Side-chain substitutions in a minibinder against Gp37

The target was the Gp37 protein of Chryseobacterium sp. 7.

Target sequence: MNYQAVESEIVHQMQANTDLSAIADITVLPEDIAQYKIPVVNGLVTVVFMSETFDKNQSIGPISQHSTATFTISIQSRRLRGPKGVYVISELIKQSLMGFTPTDCGAVSLGDFAYVNYQNDVWEYSLSVACRSLRTQILPHSVDPPLTDQPVYDQPQ

Starting binder sequence: MNLSFPEKRKLANKLMEEGIKKHGDLKEAFDDAYEEMRKMGISSHDAFVALGISFLKYQAFMN

Folding the sequences together gives this model.
Amino acid sequence: MNYQAVESEIVHQMQANTDLSAIADITVLPEDIAQYKIPVVNGLVTVVFMSETFDKNQSIGPISQHSTATFTISIQSRRLRGPKGVYVISELIKQSLMGFTPTDCGAVSLGDFAYVNYQNDVWEYSLSVACRSLRTQILPHSVDPPLTDQPVYDQPQ
Amino acid sequence: MNLSFPEKRKLANKLMEEGIKKHGDLKEAFDDAYEEMRKMGISSHDAFVALGISFLKYQAFMN
């Protein structure tokens, strides 16, 4: 899975919901954390890849494994309730992401939505989301047709 | 100690607040908090993610 691309697609899917983007700034967790300096007016939604877990291979021949990738969506706002609060922001996120299909992935499914913290007059909840993908072994190029350029005539006669 | 991610988030918020009181600077607070979480056995990924969300909170809401 291309984790950076999937994070970006999740962010862009949420940004495309104009009701949501009107009440929250939506970002990936930046690698250079110090460059983020724009104060938000309403809420802040942050997306980050957490882990990918692979199923055991059950195919014969080239190795092929399904996986589940999990992303965390942090939801922060000064208000819990009301038209710009965490409850409304989270509902709009769920509406935007449920069934959304990132490139080369299955549809996003919703996981746990849980309270995290209330500190500094900011409420925080997290939403876990997951999508599945398939990884198949890339075989070496030189896997030629069988080496049997010898004719079956070795069975004599 | 096997902290859940919400528990890591609570810890990160606490450590960042302590570091801000000590240093008056978000980056110095972040560096101290990161070191502390690593000493507790929290992975570099989870420590960075947990503290990064706190860092963004302070940048966004606590000018």

All structures and effects described here came from computational prediction, and none was measured in the laboratory.

The first mutant, N63->M, was predicted to bind about as well as the starting design, which remained the template. N63, in the loop at the binder's C-terminus, only grazed target P39. Methionine made no stable contact at all, so its greater hydrophobicity apparently had nothing to act on.

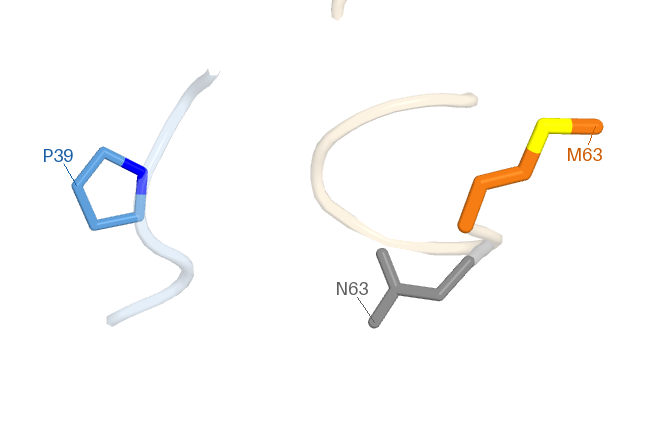
N63->M near target P39, with the old side chain in gray, the new one in orange and the target in blue. Each close-up shows one of several predicted models, with close polar atoms joined by dashes; the description keeps to bonds found in a majority of the models.

Mutant K14->Q behaved in the model as an equivalent of the template and was not retained. Lysine and glutamine at this helix 1 position both lay at the edge of contact with target Q119, which suggested that the positive charge contributed little.

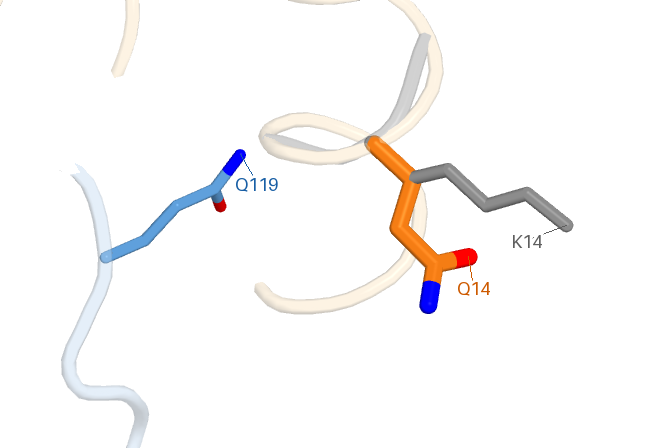
K14->Q beside target Q119.

With R9->M, predicted affinity increased, and this mutant became the template. In helix 1, R9 had rested against target V116 and formed a salt bridge with target E124. Methionine gave up the salt bridge but kept the V116 contact and added target S126. Elsewhere, binder I53 gained a backbone hydrogen bond to target Q76, binder K57 a hydrogen bond to target Q119, and binder F61 a contact with target G43. A flexible, nonpolar chain may have suited these target strands better than arginine, whose charge is costly to remove from water.

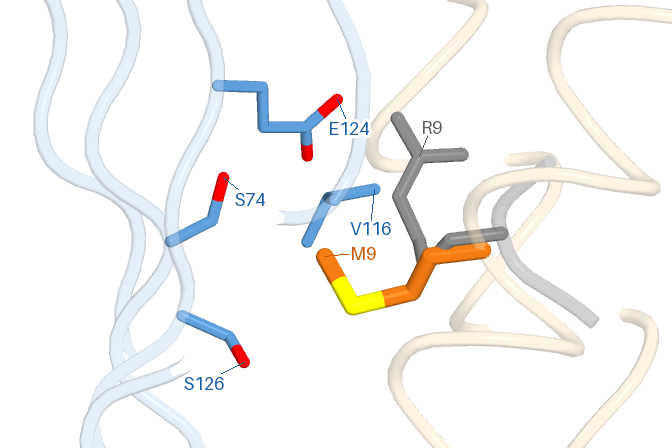
R9->M with target S74, V116, E124 and S126.

The computed effect of F30->L was neither stronger nor weaker binding, and phenylalanine was kept. The smaller leucine in helix 2 nearly lost the contact that the ring had made with target I33, while binder K27 came to rest on target A34. Either the new contact compensated or the old one mattered little.

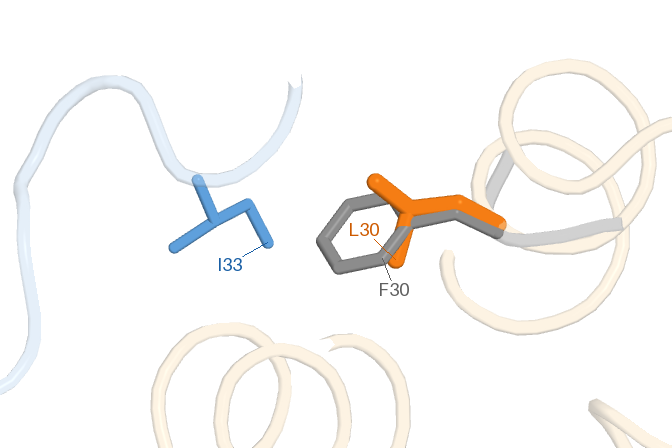
F30->L next to target I33.

The F5->Y mutant was expected to bind about the same as the template and was set aside. F5, early in helix 1, lay against target M50 and T72. Tyrosine kept T72 but exchanged M50 for V116 and S126. Hydrogen bonds from binder N13, I53 and K57 to target E124, Q76 and Q119, respectively, were lost, so the hydroxyl rearranged the interface without evident benefit.

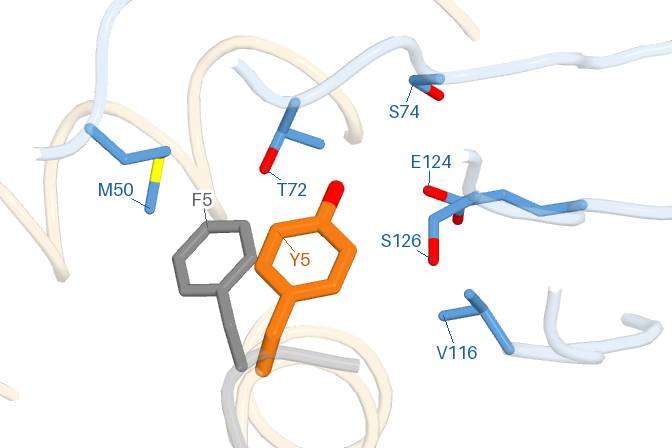
F5->Y among target M50, T72, S74, V116, E124 and S126.

Mutant D46->Y was modelled as a binder on a par with the template, which was left unchanged. The helix 3 aspartate had scarcely reached target M50, whereas tyrosine packed against it. Binder N13 also gained contact with target N117, and binder H45 a hydrogen bond to the M50 backbone. An aromatic ring is a natural partner for methionine, and the contacts did not explain why no gain followed.

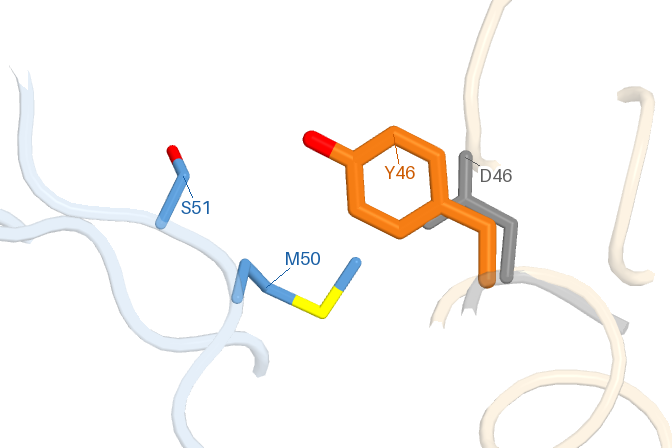
D46->Y beside target M50 and S51.

After K10->L, computed affinity stayed where it was, and lysine was retained. This helix 1 lysine had brushed target V116 and N117, and leucine settled more firmly against N117. A polar amide probably offered little reward for added hydrophobic surface.

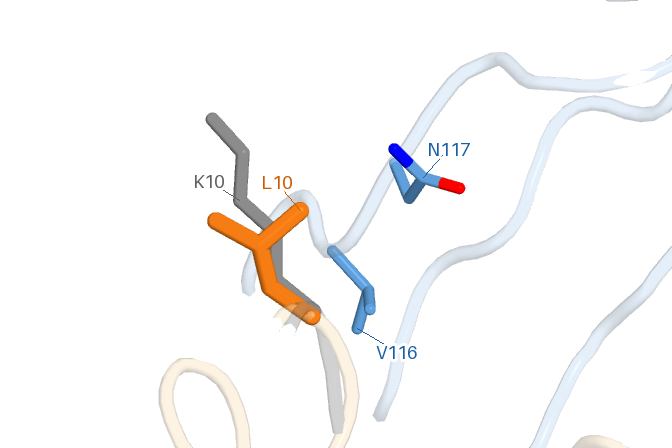
K10->L with target V116 and N117.

The predicted effect of K57->M was negligible, so the template stood. In helix 3, K57 lay along target Q76 and V122 and donated a hydrogen bond to target Q119. Methionine preserved the packing without that bond. Binder N13 and E17 formed bonds to Q119 instead, while E17 lost its bond to target N120 and binder F61 its contact with target G43. The aliphatic part of the lysine thus seemed sufficient when other residues could satisfy Q119.

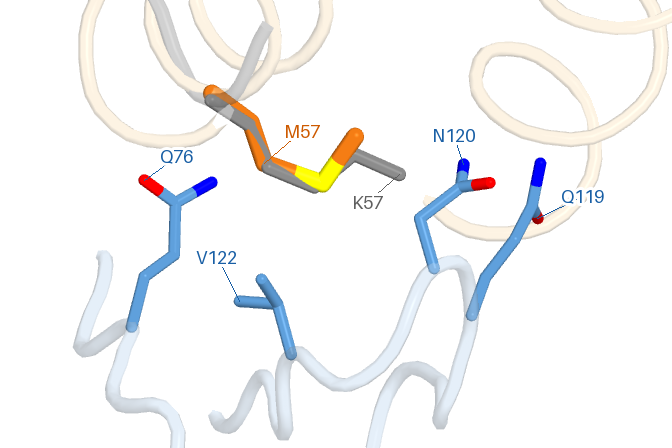
K57->M among target Q76, Q119, N120 and V122.

For binder V49->F, the prediction was again about the same binding, and valine stayed. Both side chains in helix 3 met target L29 and V48, and in the mutant binder I53 also reached V48. This hydrophobic patch appeared to accommodate a ring but to be adequately covered by valine.

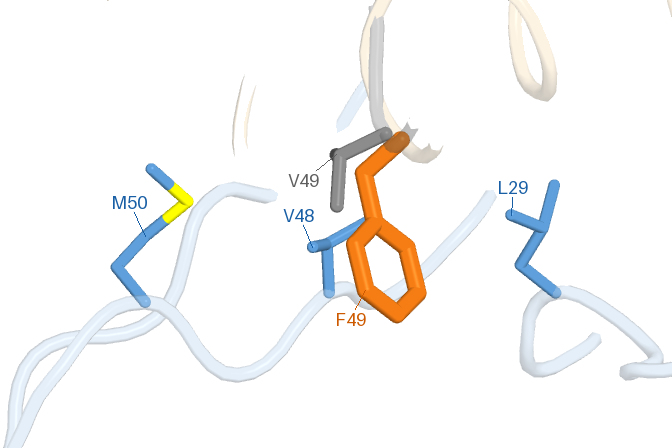
Binder V49->F against target L29, V48 and M50.

Mutant F5->M behaved as an improved binder in the prediction and became the new template, which now carried both M5 and M9. Methionine held the phenylalanine's contact with target M50 and released target T72. Binder N13 gained packing and a hydrogen bond with target N117, together with a backbone hydrogen bond to target Q119, although binder K57 lost its own bond to Q119. Since tyrosine had brought no gain here, a slimmer, more flexible side chain may have let helix 1 seat better than either ring allowed.

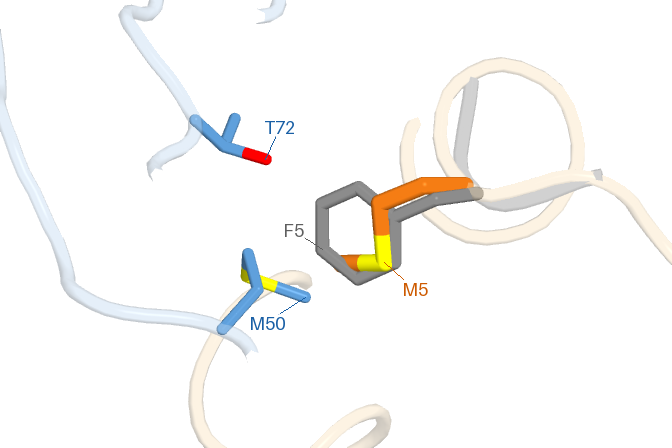
F5->M with target M50 and T72.

With E17->K, affinity was predicted to hold steady, and the substitution was not adopted. The helix 1 glutamate had been hydrogen bonded to target N120, whereas lysine leaned against target Q119. Tolerance of a charge reversal implied that neither the bond nor the negative charge was essential beside these neutral amides.

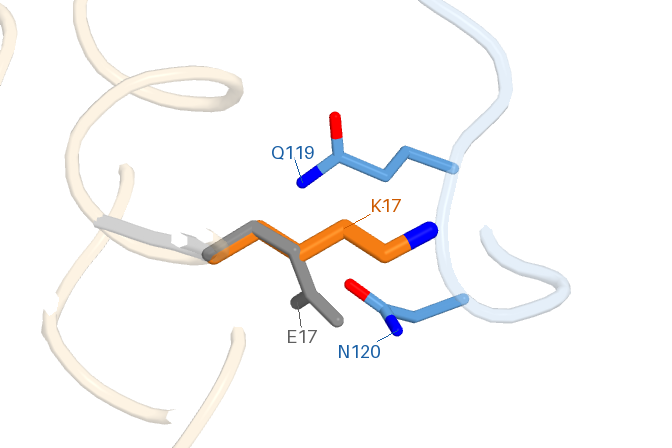
E17->K near target Q119 and N120.

The predicted effect of L56->W was weaker binding, and leucine was kept. In helix 3, L56 sat against target P30 and Y36. Tryptophan retained both and also reached target T27, I33, I38, L44 and T46. However, hydrogen bonds from binder N13, E17 and Y58 to target N117, N120 and Q119, respectively, disappeared. The bulky indole probably shifted the binder enough to disturb this polar region, at a cost that its wider contact did not repay.

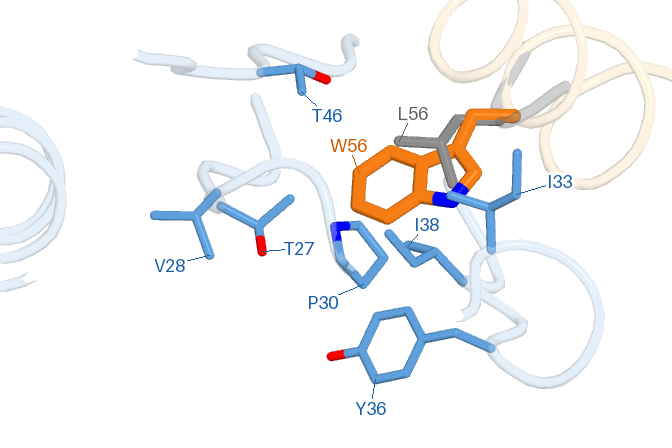
L56->W among target T27, V28, P30, I33, Y36, I38 and T46.

The N13->Q mutant was computed to bind much as the template did and was not carried forward. From helix 1, N13 had packed against target N117, bonded to N117 and target E124, and made a backbone hydrogen bond to target Q119. The longer glutamine kept only the E124 bond, and binder Y58 lost its bond to Q119. The contacts did not account for the unchanged outcome, which cautioned against attributing the effects of F5->M and L56->W to these bonds alone.

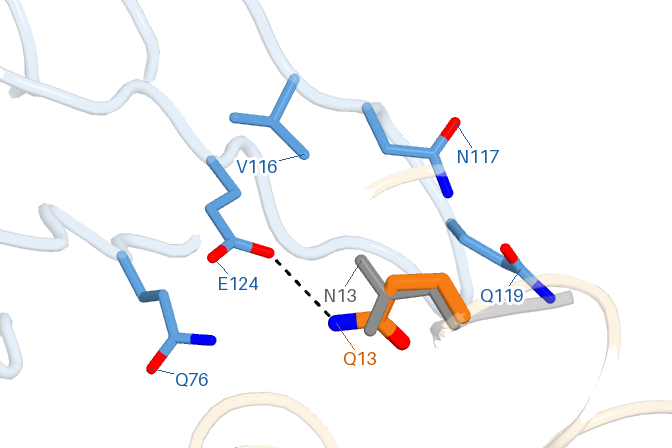
N13->Q with target Q76, V116, N117, Q119 and E124.

Mutant F48->R behaved as the template's equal in the model and was set aside. The helix 3 phenylalanine had covered target L29, while arginine found no lasting partner. Binder L56 gained contact with target T46, and binder Q59 bonded to the backbone of target Y36. The ring seemed dispensable, perhaps because binder V49 also lay against L29.

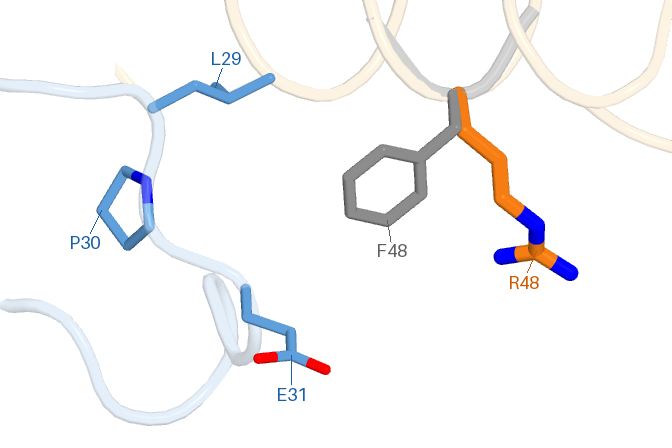
Binder F48->R near target L29, P30 and E31.

Following E17->S, expected affinity was essentially unchanged, and glutamate remained. Serine bonded to target Q119 in place of the glutamate's partner, N120. Binder K57 gained a hydrogen bond to Q119 as binder Y58 lost one. As with lysine at position 17, the target's amides appeared to change partners at little cost.

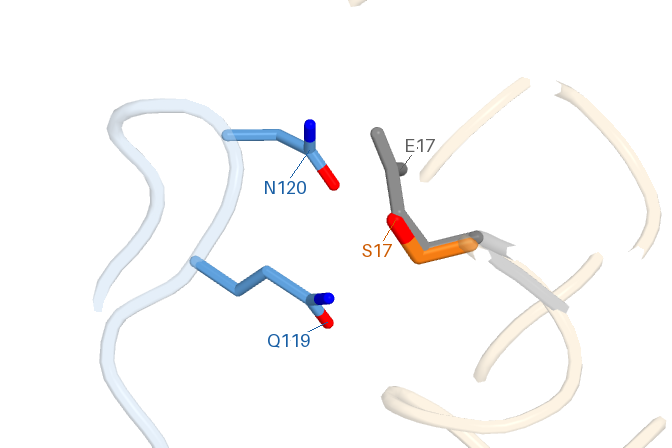
E17->S beside target Q119 and N120.

The modelled effect of F55->Y was neither a gain nor a loss, leaving the template as it was. Both rings in helix 3 rested on I33 and A34 of a target helix, and in the mutant binder L56 also met target T46. The shared ring presumably provided the useful contact, with the hydroxyl merely tolerated.

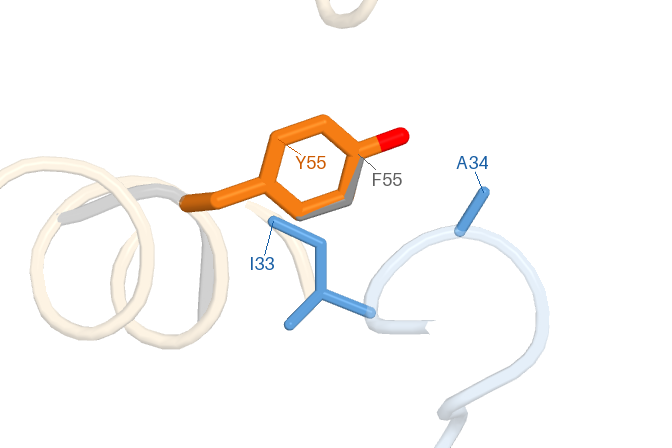
F55->Y against target I33 and A34.

The L56->I mutant was predicted to bind about as well as the template and was not retained. Isoleucine kept the leucine's contacts with target P30 and Y36 and added target I33, L44 and T46. Binder Q59 gained packing and a hydrogen bond with Y36, while binder F61 lost touch with target G43. Taken with the tryptophan result, this suggested that the site accepted a change of shape at leucine's size more readily than added bulk.

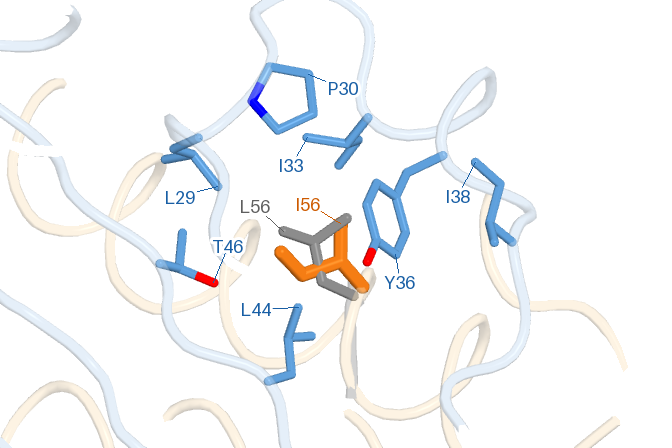
L56->I among target L29, P30, I33, Y36, I38, L44 and T46.

Mutant F48->Y was modelled as equivalent to the template, so phenylalanine stayed. Like arginine, tyrosine lost the contact with target L29 and formed no persistent replacement. Target I33 meanwhile exchanged binder F30 for binder L56 as a partner. Position 48 again appeared peripheral.

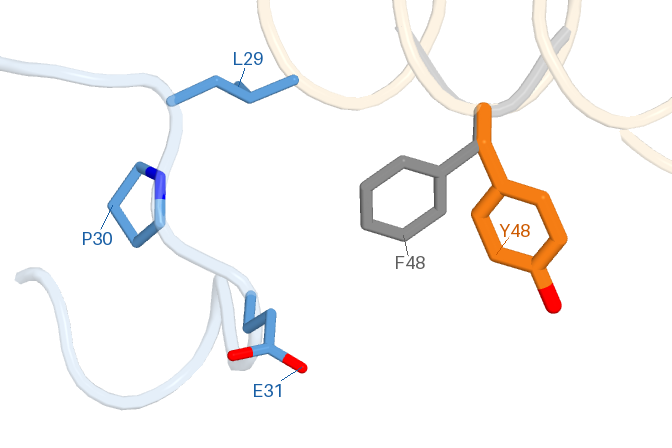
Binder F48->Y near target L29, P30 and E31.

With M9->Y, predicted affinity decreased, and methionine was kept. Tyrosine preserved the contacts with target V116 and S126 and added packing and a hydrogen bond with target T72. Binder L56 gained contact with target T46 and binder K57 a bond to target Q119, but K57 left target Q76, and binder N13 lost both its packing and its bond with target N117. A rigid ring may have held helix 1 less favorably against the strands. Both comparisons at position 9 thus favored methionine over a larger side chain with a polar tip.

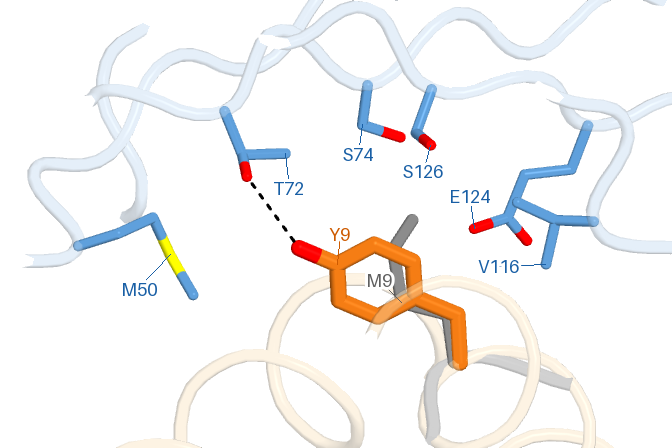
M9->Y with target M50, T72, S74, V116, E124 and S126.

The best design overall therefore carried R9->M and F5->M. It was predicted to bind far better than the starting design, and its interface was modelled with confidence.

Final binder sequence: MNLSMPEKMKLANKLMEEGIKKHGDLKEAFDDAYEEMRKMGISSHDAFVALGISFLKYQAFMN

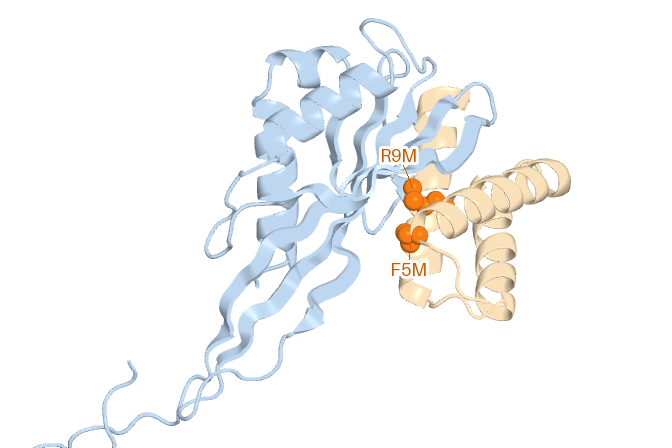
The final complex, with the target in pale blue, the binder in pale orange and the side chains that differ from the start as orange spheres.

Overall, the predictions favored flexible, nonpolar side chains where helix 1 met the target's strands: methionine at binder position 5 against target M50, and at position 9 against target V116 and S126. Helix 3 supplied most of the remaining interface. There, a medium-sized aliphatic residue suited position 56 against target P30 and Y36, and either valine or phenylalanine suited position 49 against target L29 and V48. Either ring tested served at position 55 against target I33 and A34, as did either long chain at position 57 along target Q76 and V122. Binder H45, I53, Y58, F61 and M62 also carried contacts, with F61 lying among target G43, L44, Q76 to R78 and V122, but their requirements were not tested.

Polar residues at binder positions 13 and 17 engaged the target's N117, Q119, N120 and E124 with some freedom of choice, and the substitutions tried at positions 10, 14, 30, 46, 48 and 63 made little predicted difference. The predictions argued against arginine or tyrosine at position 9, even though each formed a polar bond, against tryptophan at position 56, and against treating additional contacts as a sign of higher predicted affinity.